# Nanobody mutations against the C-deglycosylation enzyme beta subunit

The target is the C-deglycosylation enzyme beta subunit from Hyphomicrobiales, possibly just one domain of it.

Target sequence: MMFDKVIDEGTLRALPSGFSVGVRLPWYRALPLSTISVNSLRIDGQDVAPERVRFMVNDKAYSLPELADLFEEMWFTTDTATLEVADWGLTAGSEHEITAEIEIRPPYIKGLRRVGRVTKTMRVH

Starting nanobody (numbered sequentially, not by an antibody scheme): DVQLVESGGGLVQPGGSLRLSCAASESILKNEISAWYRQGPGEQRELVAVIVPGDMTFYADSVKGRFTISRDNAKNMVYLLMSNLRPEDTAVYYCNRGTGKPWGQGTQVTVSS

Modelled complex:
């Protein structure tokens, strides 16, 4: 099912100042970023503080609170967005359990709040 | 301005089943969203079930596993099959294209205790 594929396989990467992981839109068509929330990101059972997370799509980086104001910026179903986490080092080659929860609120379906939550074990590239 | 008309409500015992119908005036359901909402006594209207293009379905937690939304594009019909009904499912049920307006007359489902 498309909703079981929130975390993009093989996308866990070590960065100089943290790590990143790829996520996919858990919906059948593109949505404005204002209708998206990253409810949580966990690594090895530990919550990542939201202020450490950047949402990157369309060659732009946003803080999580900024998403709510992005009525015109679209996330397409063919695009992997990147969650970049600051100040959380990972060792190259190590394995980690990543849990991501993405909420969508398609504006054309009144009252729909859909949560895609996935846990994947991935090796750092 | 396609009209959607609800029918199939009635009085049922707890644990019983009903199938609600939503008739469309035109052949539009294949590539459209269809949704069922309900409003119980003294409650706000809530989303119950949705079917989107590609026949993917979504359900409120309170009905998941008990209700099934489906459609028959040849008959321009959307259905809500309700199983294992509970008194809490008592409500007026409405169908629409997911916009939540305009509301039709709805169809009353009453689950007797």
């Amino acid at each position: 099912m498309m909703f079981d594929k929130v975390i993009d396989e093989g996308t866990l990467r070590a960065l100089p100042s943290g790590f990143s992981v790829g996520v996919r839109l858990p919906w059948y068509r593109a949505l404005p970023l204002s209708t998206i929330s990253v409810n949580s990101l966990r690594i090895d059972g530990q919550d990542v503080a939201p202020e450490r997370v950047r949402f990157m799509v369309n060659d732009k980086a946003y803080s999580l609170p900024e998403l709510a104001d992005l009525f015109e910026e679209m996330w397409f179903t063919t695009d992997t967005a990147t969650l970049e986490v600051a100040d959380w080092g990972l060792t190259a080659g190590s394995e980690h359990e990543i849990t991501a929860e993405i909420e969508i609120r398609p504006p054309y379906i009144k009252g729909l709040r859909r949560v895609g939550r996935v846990t994947k074990t991935m090796r750092v590239h | 301005d396609v009209q959607l008309v609800e029918s199939g409500g009635g009085l049922v015992q707890p644990g019983g089943s009903l199938r609600l119908s939503c008739a469309a005036s035109e052949s539009i359901l294949k590539n459209e969203i269809s949704a069922w909402y309900r409003q119980g006594p003294g409650e706000q209207r809530e989303l119950v079930a949705v079917i989107v293009p590609g026949d993917m379905t979504f359900y409120a937690d309170s009905v998941k596993g008990r209700f099934t939304i489906s459609r028959d594009n040849a008959k321009n019909m959307v259905y809500l099959l309700m199983s294992n009904l509970r008194p809490e499912d008592t409500a007026v049920y409405y169908c629409n294209r997911g916009t939540g307006k305009p509301w039709g007359q709805g169809t009353q489902v009453t689950v007797s205790s």

Every structure and effect described here comes from computer prediction, and none has been measured.

## CDR3 and its neighbor in CDR1

Trial 1 makes Thr99→Pro in the nanobody's CDR3, and the predicted consequence is a loss in binding relative to the starting design, our reference. Thr99 only grazes the target's Tyr108 and Lys110, yet the variant has no reliable pose. Proline may constrain the backbone next to the binder's Gly98, which hydrogen bonds to the backbone of target Lys110.

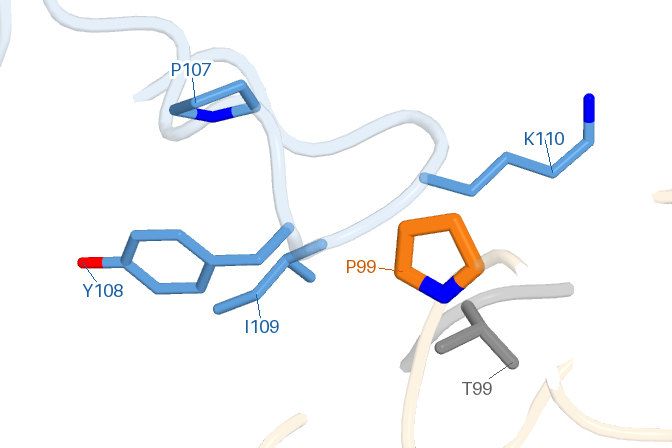
Thr99→Pro overlaid on the reference pose near target Tyr108 and Lys110, with the old side chain gray, the new one orange and target residues blue. Here and below, any dashes link polar atoms that lie close in one sampled model; the description keeps to bonds found in a majority of the models.

Trial 2 combines Ile33→Val in CDR1 with Gly98→Arg. Basically, the pair pushes predicted binding sharply downward. In the reference, Ile33 rests against target Tyr108 and Ile109, while Gly98 comes close enough to Lys110 to bond backbone to backbone. The variant cannot be placed with confidence. Valine could reduce the packing and arginine could crowd the backbone, but their effects are not separated.

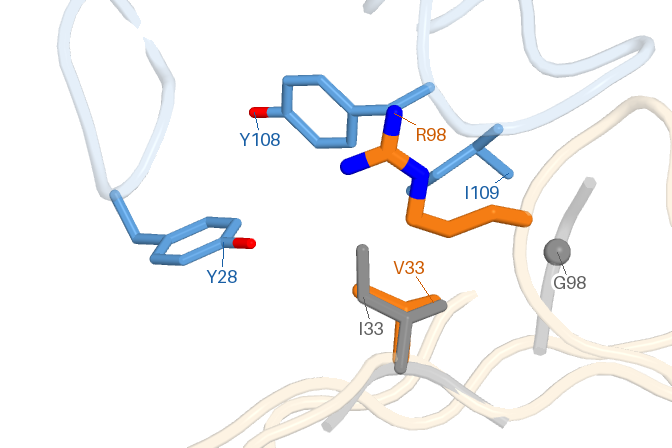
Ile33→Val and Gly98→Arg overlaid on the reference pose, with target Tyr28, Tyr108 and Ile109.

In trial 3, the Ile33→Val plus Gly98→Leu variant is predicted to perform worse than the reference. Again no dependable pose emerges. With the same valine in both variants, leucine seems less disruptive than arginine at 98, though neither combination matches the original.

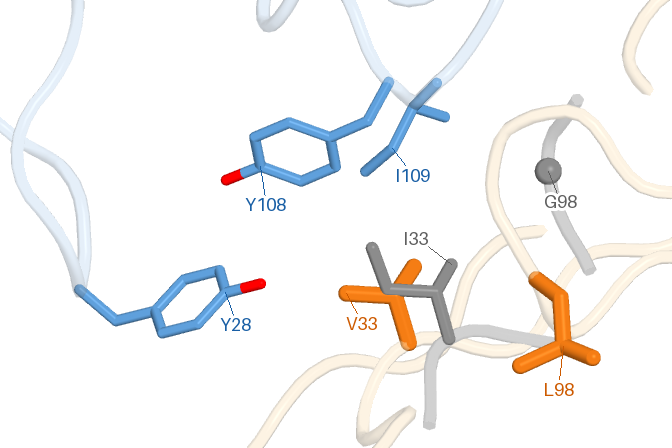
Ile33→Val and Gly98→Leu near target Tyr28, Tyr108 and Ile109.

## The CDR2 face

Trial 4 is Val50→Met in CDR2, and the computed result is a large loss in binding. Val50 packs against target Ile109, whereas the methionine variant finds no convincing pose. Both side chains are hydrophobic, so I suspect the space suits only a short one.

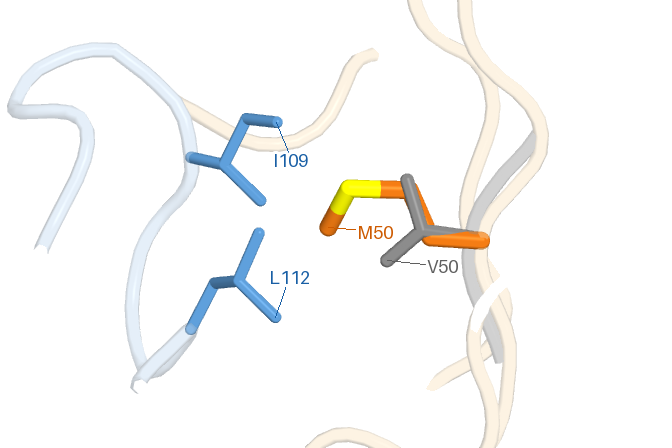
Val50→Met overlaid on the reference pose beside target Ile109 and Leu112.

Trial 5 pairs Val50→Arg with Phe58→Leu, which drives expected binding far downward. The pose is too uncertain to read. Arginine puts a long, charged side chain where valine met target Ile109, and leucine removes a ring that lay against target Trp27 and Arg114. Crowding at 50 would fit trial 4, but either mutation could contribute.

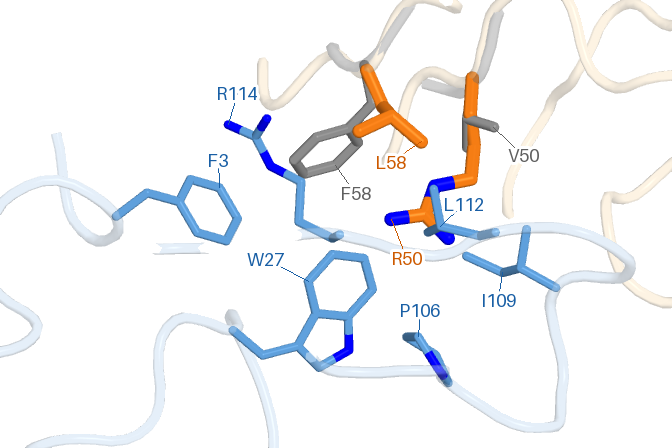
Val50→Arg and Phe58→Leu overlaid on the reference pose near target Trp27, Ile109, Leu112 and Arg114.

In trial 6, the Met56→Phe variant is predicted to bind better than the reference. Of the target's residues, Met56 touches only Met2, while phenylalanine reaches Phe3 and Tyr28 as well. A ring plausibly makes better use of this hydrophobic, aromatic patch. Elsewhere, the binder's framework Leu47 picks up target Gly111, and its Val52 slips off target Trp27. This variant becomes the reference.

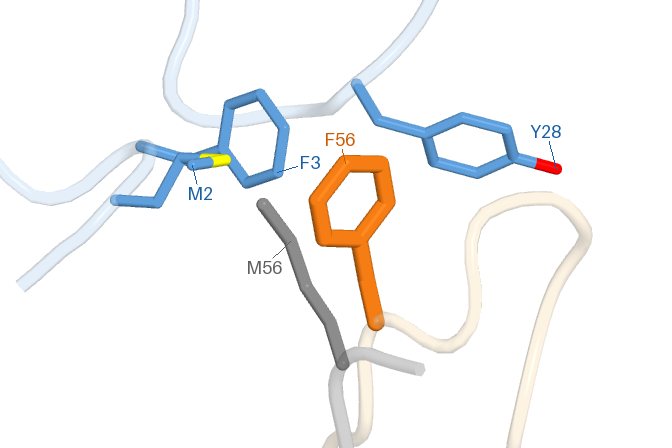
Met56→Phe with target Met2, Phe3 and Tyr28.

## CDR3 along the target's Tyr108 loop

Trial 7 brings in Thr99→Ala and Gly100→Tyr, for a large predicted loss. Both positions previously just brushed the target. Now both pack against target Tyr108, Ala99 bonds to its backbone, and the binder's Val52 regains target Trp27. However, Gly98 loses its hydrogen bond to target Lys110. My reading is that CDR3 has shifted, and the added contacts do not make up for that bond.

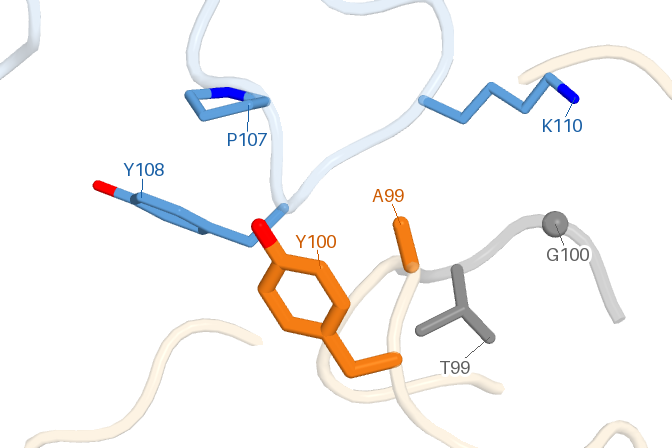
Thr99→Ala and Gly100→Tyr near target Pro107, Tyr108 and Lys110.

## CDR2 and CDR1 around the Trp27 side of the site

Trial 8 is Pro53→Glu, which basically moves predicted binding nowhere. Pro53 leans on target Tyr28. Glutamate keeps that contact, hydrogen bonds to the tyrosine and forms a salt bridge with target Arg29. These polar gains may be offset by the cost of taking a charge out of water or loosening the loop. The reference keeps proline.

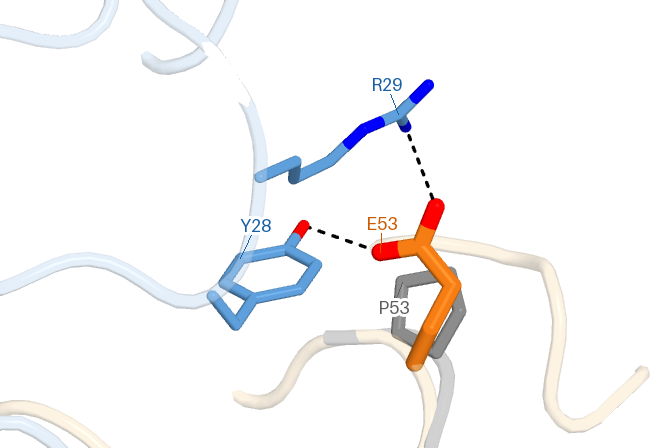
Pro53→Glu beside target Tyr28 and Arg29.

In trial 9, the Leu29→Ser variant comes out on par with the reference in the prediction. Neither residue at this CDR1 position holds a lasting contact with the target, which probably explains the indifference. Leucine stays.

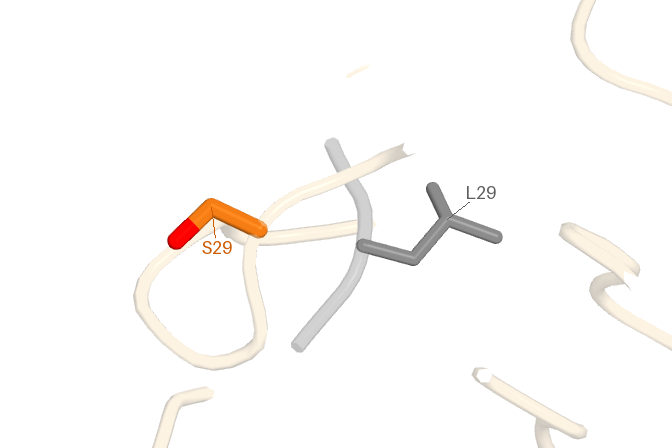
Leu29→Ser with the old binder overlaid on the new pose and no target residue close enough to draw.

Trial 10 combines Pro53→Glu with Phe58→Met, and the modelled consequence is no real difference. Glu53 now only packs on target Tyr28, so its polar contacts from trial 8 look unreliable. At 58, phenylalanine touches target Phe3, Trp27 and Arg114, whereas methionine keeps Trp27 and trades the others for Leu112. The binder's Leu47 also leaves target Gly111. It looks like an even exchange, and neither mutation is kept.

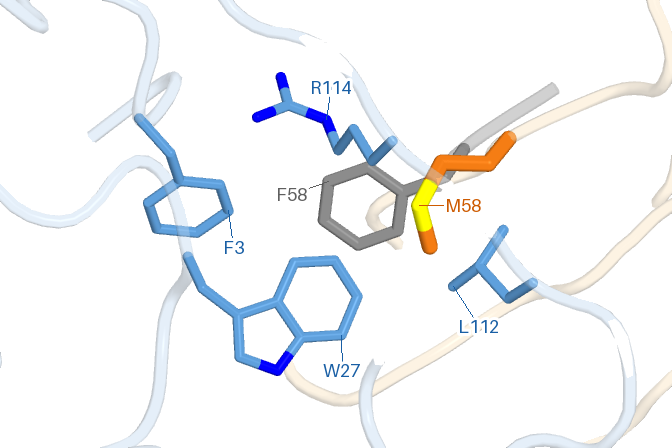
Phe58→Met among target Phe3, Trp27, Leu112 and Arg114.

Trial 11 puts Val52→Ile together with Phe58→Met, pushing predicted binding upward. Valine touches target Tyr28, and the slightly longer isoleucine reaches Trp27 too. Met58 gives up the ring's contact with target Phe3 but sits against Trp27, Leu112 and Arg114. Since Met58 brought no gain in trial 10, better filling at 52 is a likely cause, though Ile52 is not tested alone. Both mutations enter the reference.

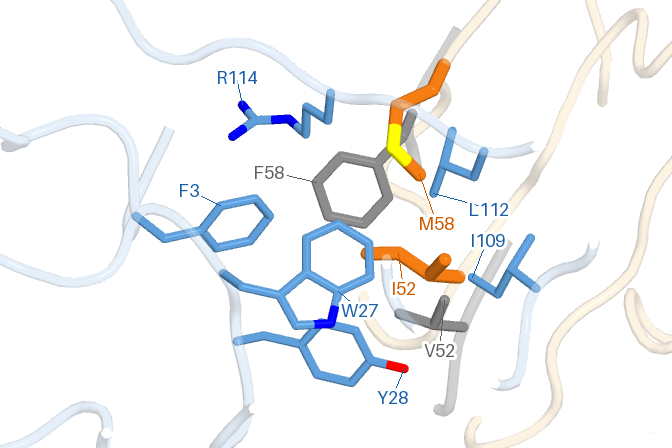
Val52→Ile and Phe58→Met near target Trp27, Tyr28, Leu112 and Arg114.

## Across the three binding loops

In trial 12, the variant with Ser34→Phe in CDR1 and Thr99→Gly in CDR3 is computed to outperform the reference. Position 34 has no persistent target contact before or after, and Gly99 skims target Tyr108 and Lys110 just as threonine did. The contacts do not explain the gain, and neither mutation can be credited alone. Both are carried forward.

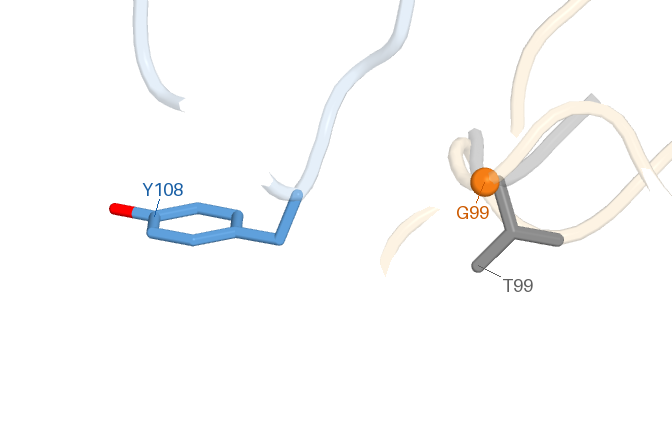
Thr99→Gly next to target Tyr108.

Trial 13 makes Ile33→Pro and Ile52→Val, with a predicted loss in binding. Each keeps its target partners, Tyr108 and Ile109 for position 33 and Trp27 and Tyr28 for 52, though smaller side chains may pack less fully. In CDR3, Gly99 gains a backbone hydrogen bond to target Tyr108 while Gly98 loses its bond to Lys110. The same exchange accompanied the drop in trial 7.

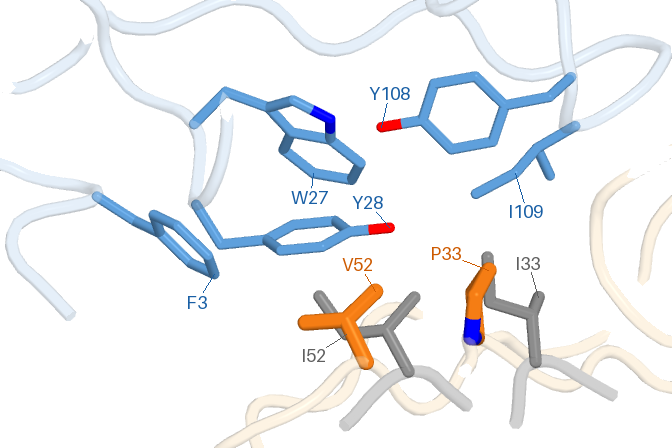
Ile33→Pro and Ile52→Val with target Trp27, Tyr28, Tyr108 and Ile109.

Trial 14 pairs Val50→Leu with Met58→Trp, sending expected binding steeply downward. Leu50 keeps target Ile109 and adds Leu112, and the binder's Ile52 gains target Phe3. But Trp58 holds only Leu112, losing methionine's contact with target Trp27, and the binder's framework Tyr37 stops packing on target Lys110. The added bulk may be levering the surfaces out of alignment.

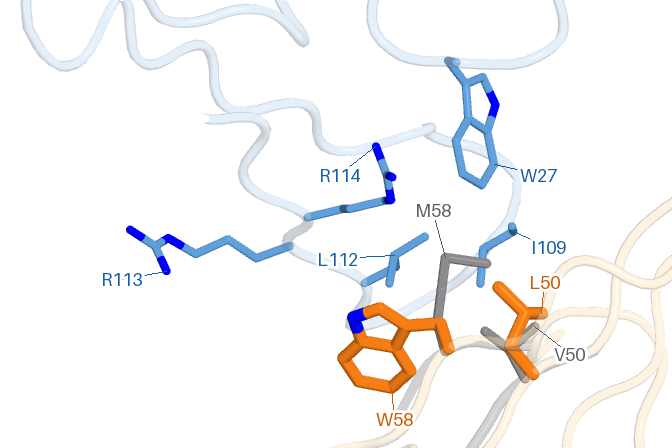
Val50→Leu and Met58→Trp near target Trp27, Ile109, Leu112 and Arg114.

In trial 15, the Ile52→Met variant is predicted to perform far worse than the reference. Isoleucine nestles against target Trp27 and Tyr28, while methionine yields no trustworthy pose. The two are similar in volume, so shape probably matters: valine and isoleucine both branch next to the backbone, but methionine is long and flexible.

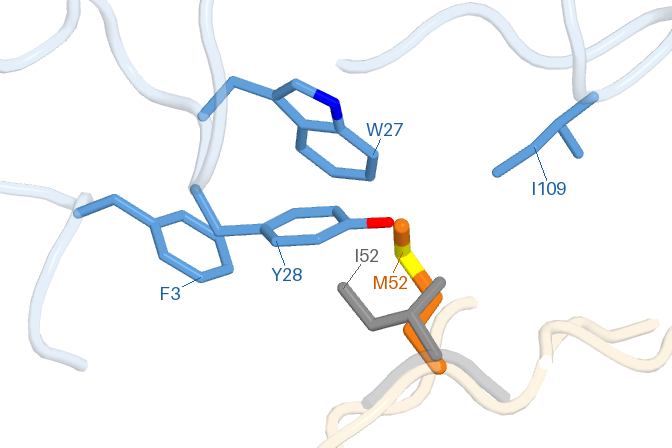
Ile52→Met overlaid on the reference pose near target Phe3, Trp27, Tyr28 and Ile109.

Trial 16 introduces Ile33→Leu and Phe56→Tyr, and the computed outcome is a loss in binding. Leu33 still meets target Tyr108 and Ile109. Tyr56 touches target Met1 and Phe3, as Phe56 does in the current reference, and the binder's Ile52 also reaches Phe3. These contacts give no clear reason for the drop. Altered branching at 33 or a hydroxyl in the greasy patch at 56 could be responsible.

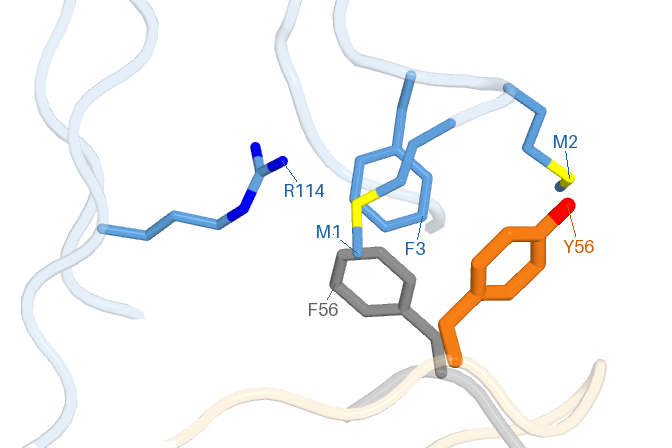
Phe56→Tyr beside target Met1, Met2, Phe3 and Arg114.

Trial 17 makes Arg97→Ser and Gly98→Arg in CDR3. Basically, they push predicted binding a long way down, and the pose becomes uncertain. Arg97 only fleetingly meets target Tyr108, whereas Gly98 supplies the backbone bond to Lys110. Every variant replacing that glycine fares worse, which suggests little room for a side chain, although each carries another mutation too.

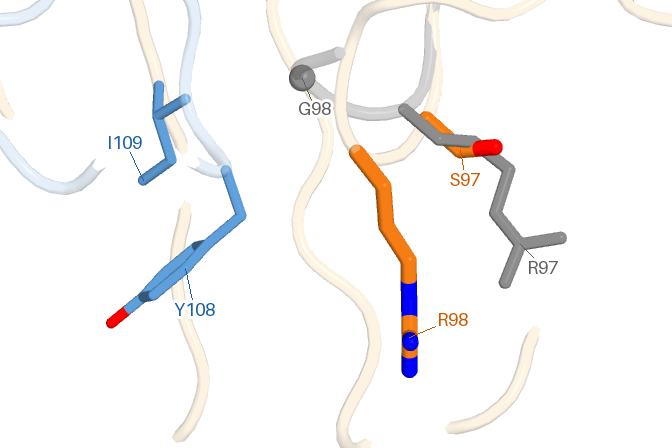
Arg97→Ser and Gly98→Arg overlaid on the reference pose near target Tyr108 and Ile109.

In trial 18, the Met58→Trp plus Gly100→Arg variant is modelled as binding far worse than the reference. Met58 fits against target Trp27 and Leu112, and Gly100 hardly reaches Lys110. With both enlarged, no credible pose remains. The result echoes trial 14 at position 58 and trial 7 at position 100, but neither mutation is isolated.

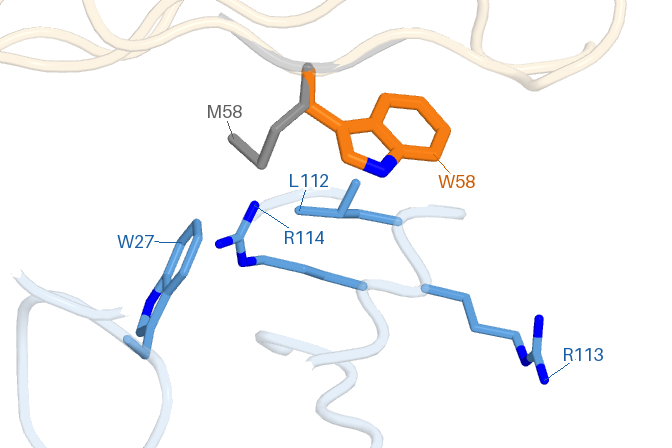
Met58→Trp overlaid on the reference pose near target Trp27, Leu112, Arg113 and Arg114.

## The whole interface

The best design overall comes from trial 12 and carries Ser34→Phe, Val52→Ile, Met56→Phe, Phe58→Met and Thr99→Gly. It is predicted to bind far better than the starting nanobody, with a confidently modelled interface.

Final sequence: DVQLVESGGGLVQPGGSLRLSCAASESILKNEIFAWYRQGPGEQRELVAVIIPGDFTMYADSVKGRFTISRDNAKNMVYLLMSNLRPEDTAVYYCNRGGGKPWGQGTQVTVSS

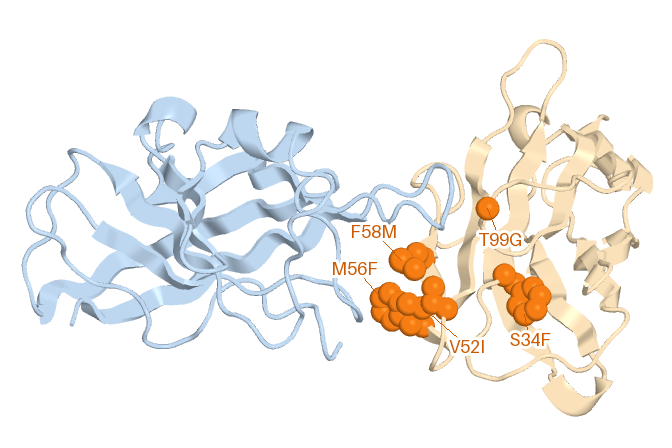
The final complex, with the target pale blue, the binder pale orange and the side chains that differ from the start as orange spheres.

The predictions favor a snug hydrophobic face backed by hydrogen bonds to the target's backbone. Along the target loop from Tyr108 to Leu112, that means binder Ile33 against Tyr108 and Ile109, a compact Val50 against Ile109, and Leu47 against Leu112. The binder's Tyr37 and Gly98 both bond to the backbone of target Lys110. Tyr37 and Leu47 are never mutated, so their roles rest on the modelled contacts alone.

On the CDR2 side, the predictions favor a branched isoleucine at 52 for target Trp27 and Tyr28, and phenylalanine at 56 for the target's hydrophobic N-terminus. Position 58 accepts methionine or phenylalanine against Trp27, and 53 accepts proline or glutamate against Tyr28. Phe34 and Gly99 are favored as a pair, for reasons that remain unclear.

The predictions argue against anything larger than valine at 50, methionine at 52 and proline at 99. On the weaker evidence of paired mutations, they also discourage replacing Ile33 or Gly98, tyrosine at 56, tryptophan at 58 and bulk at 100. Be wary of new CDR3 contacts that come at the expense of Gly98's hydrogen bond to target Lys110.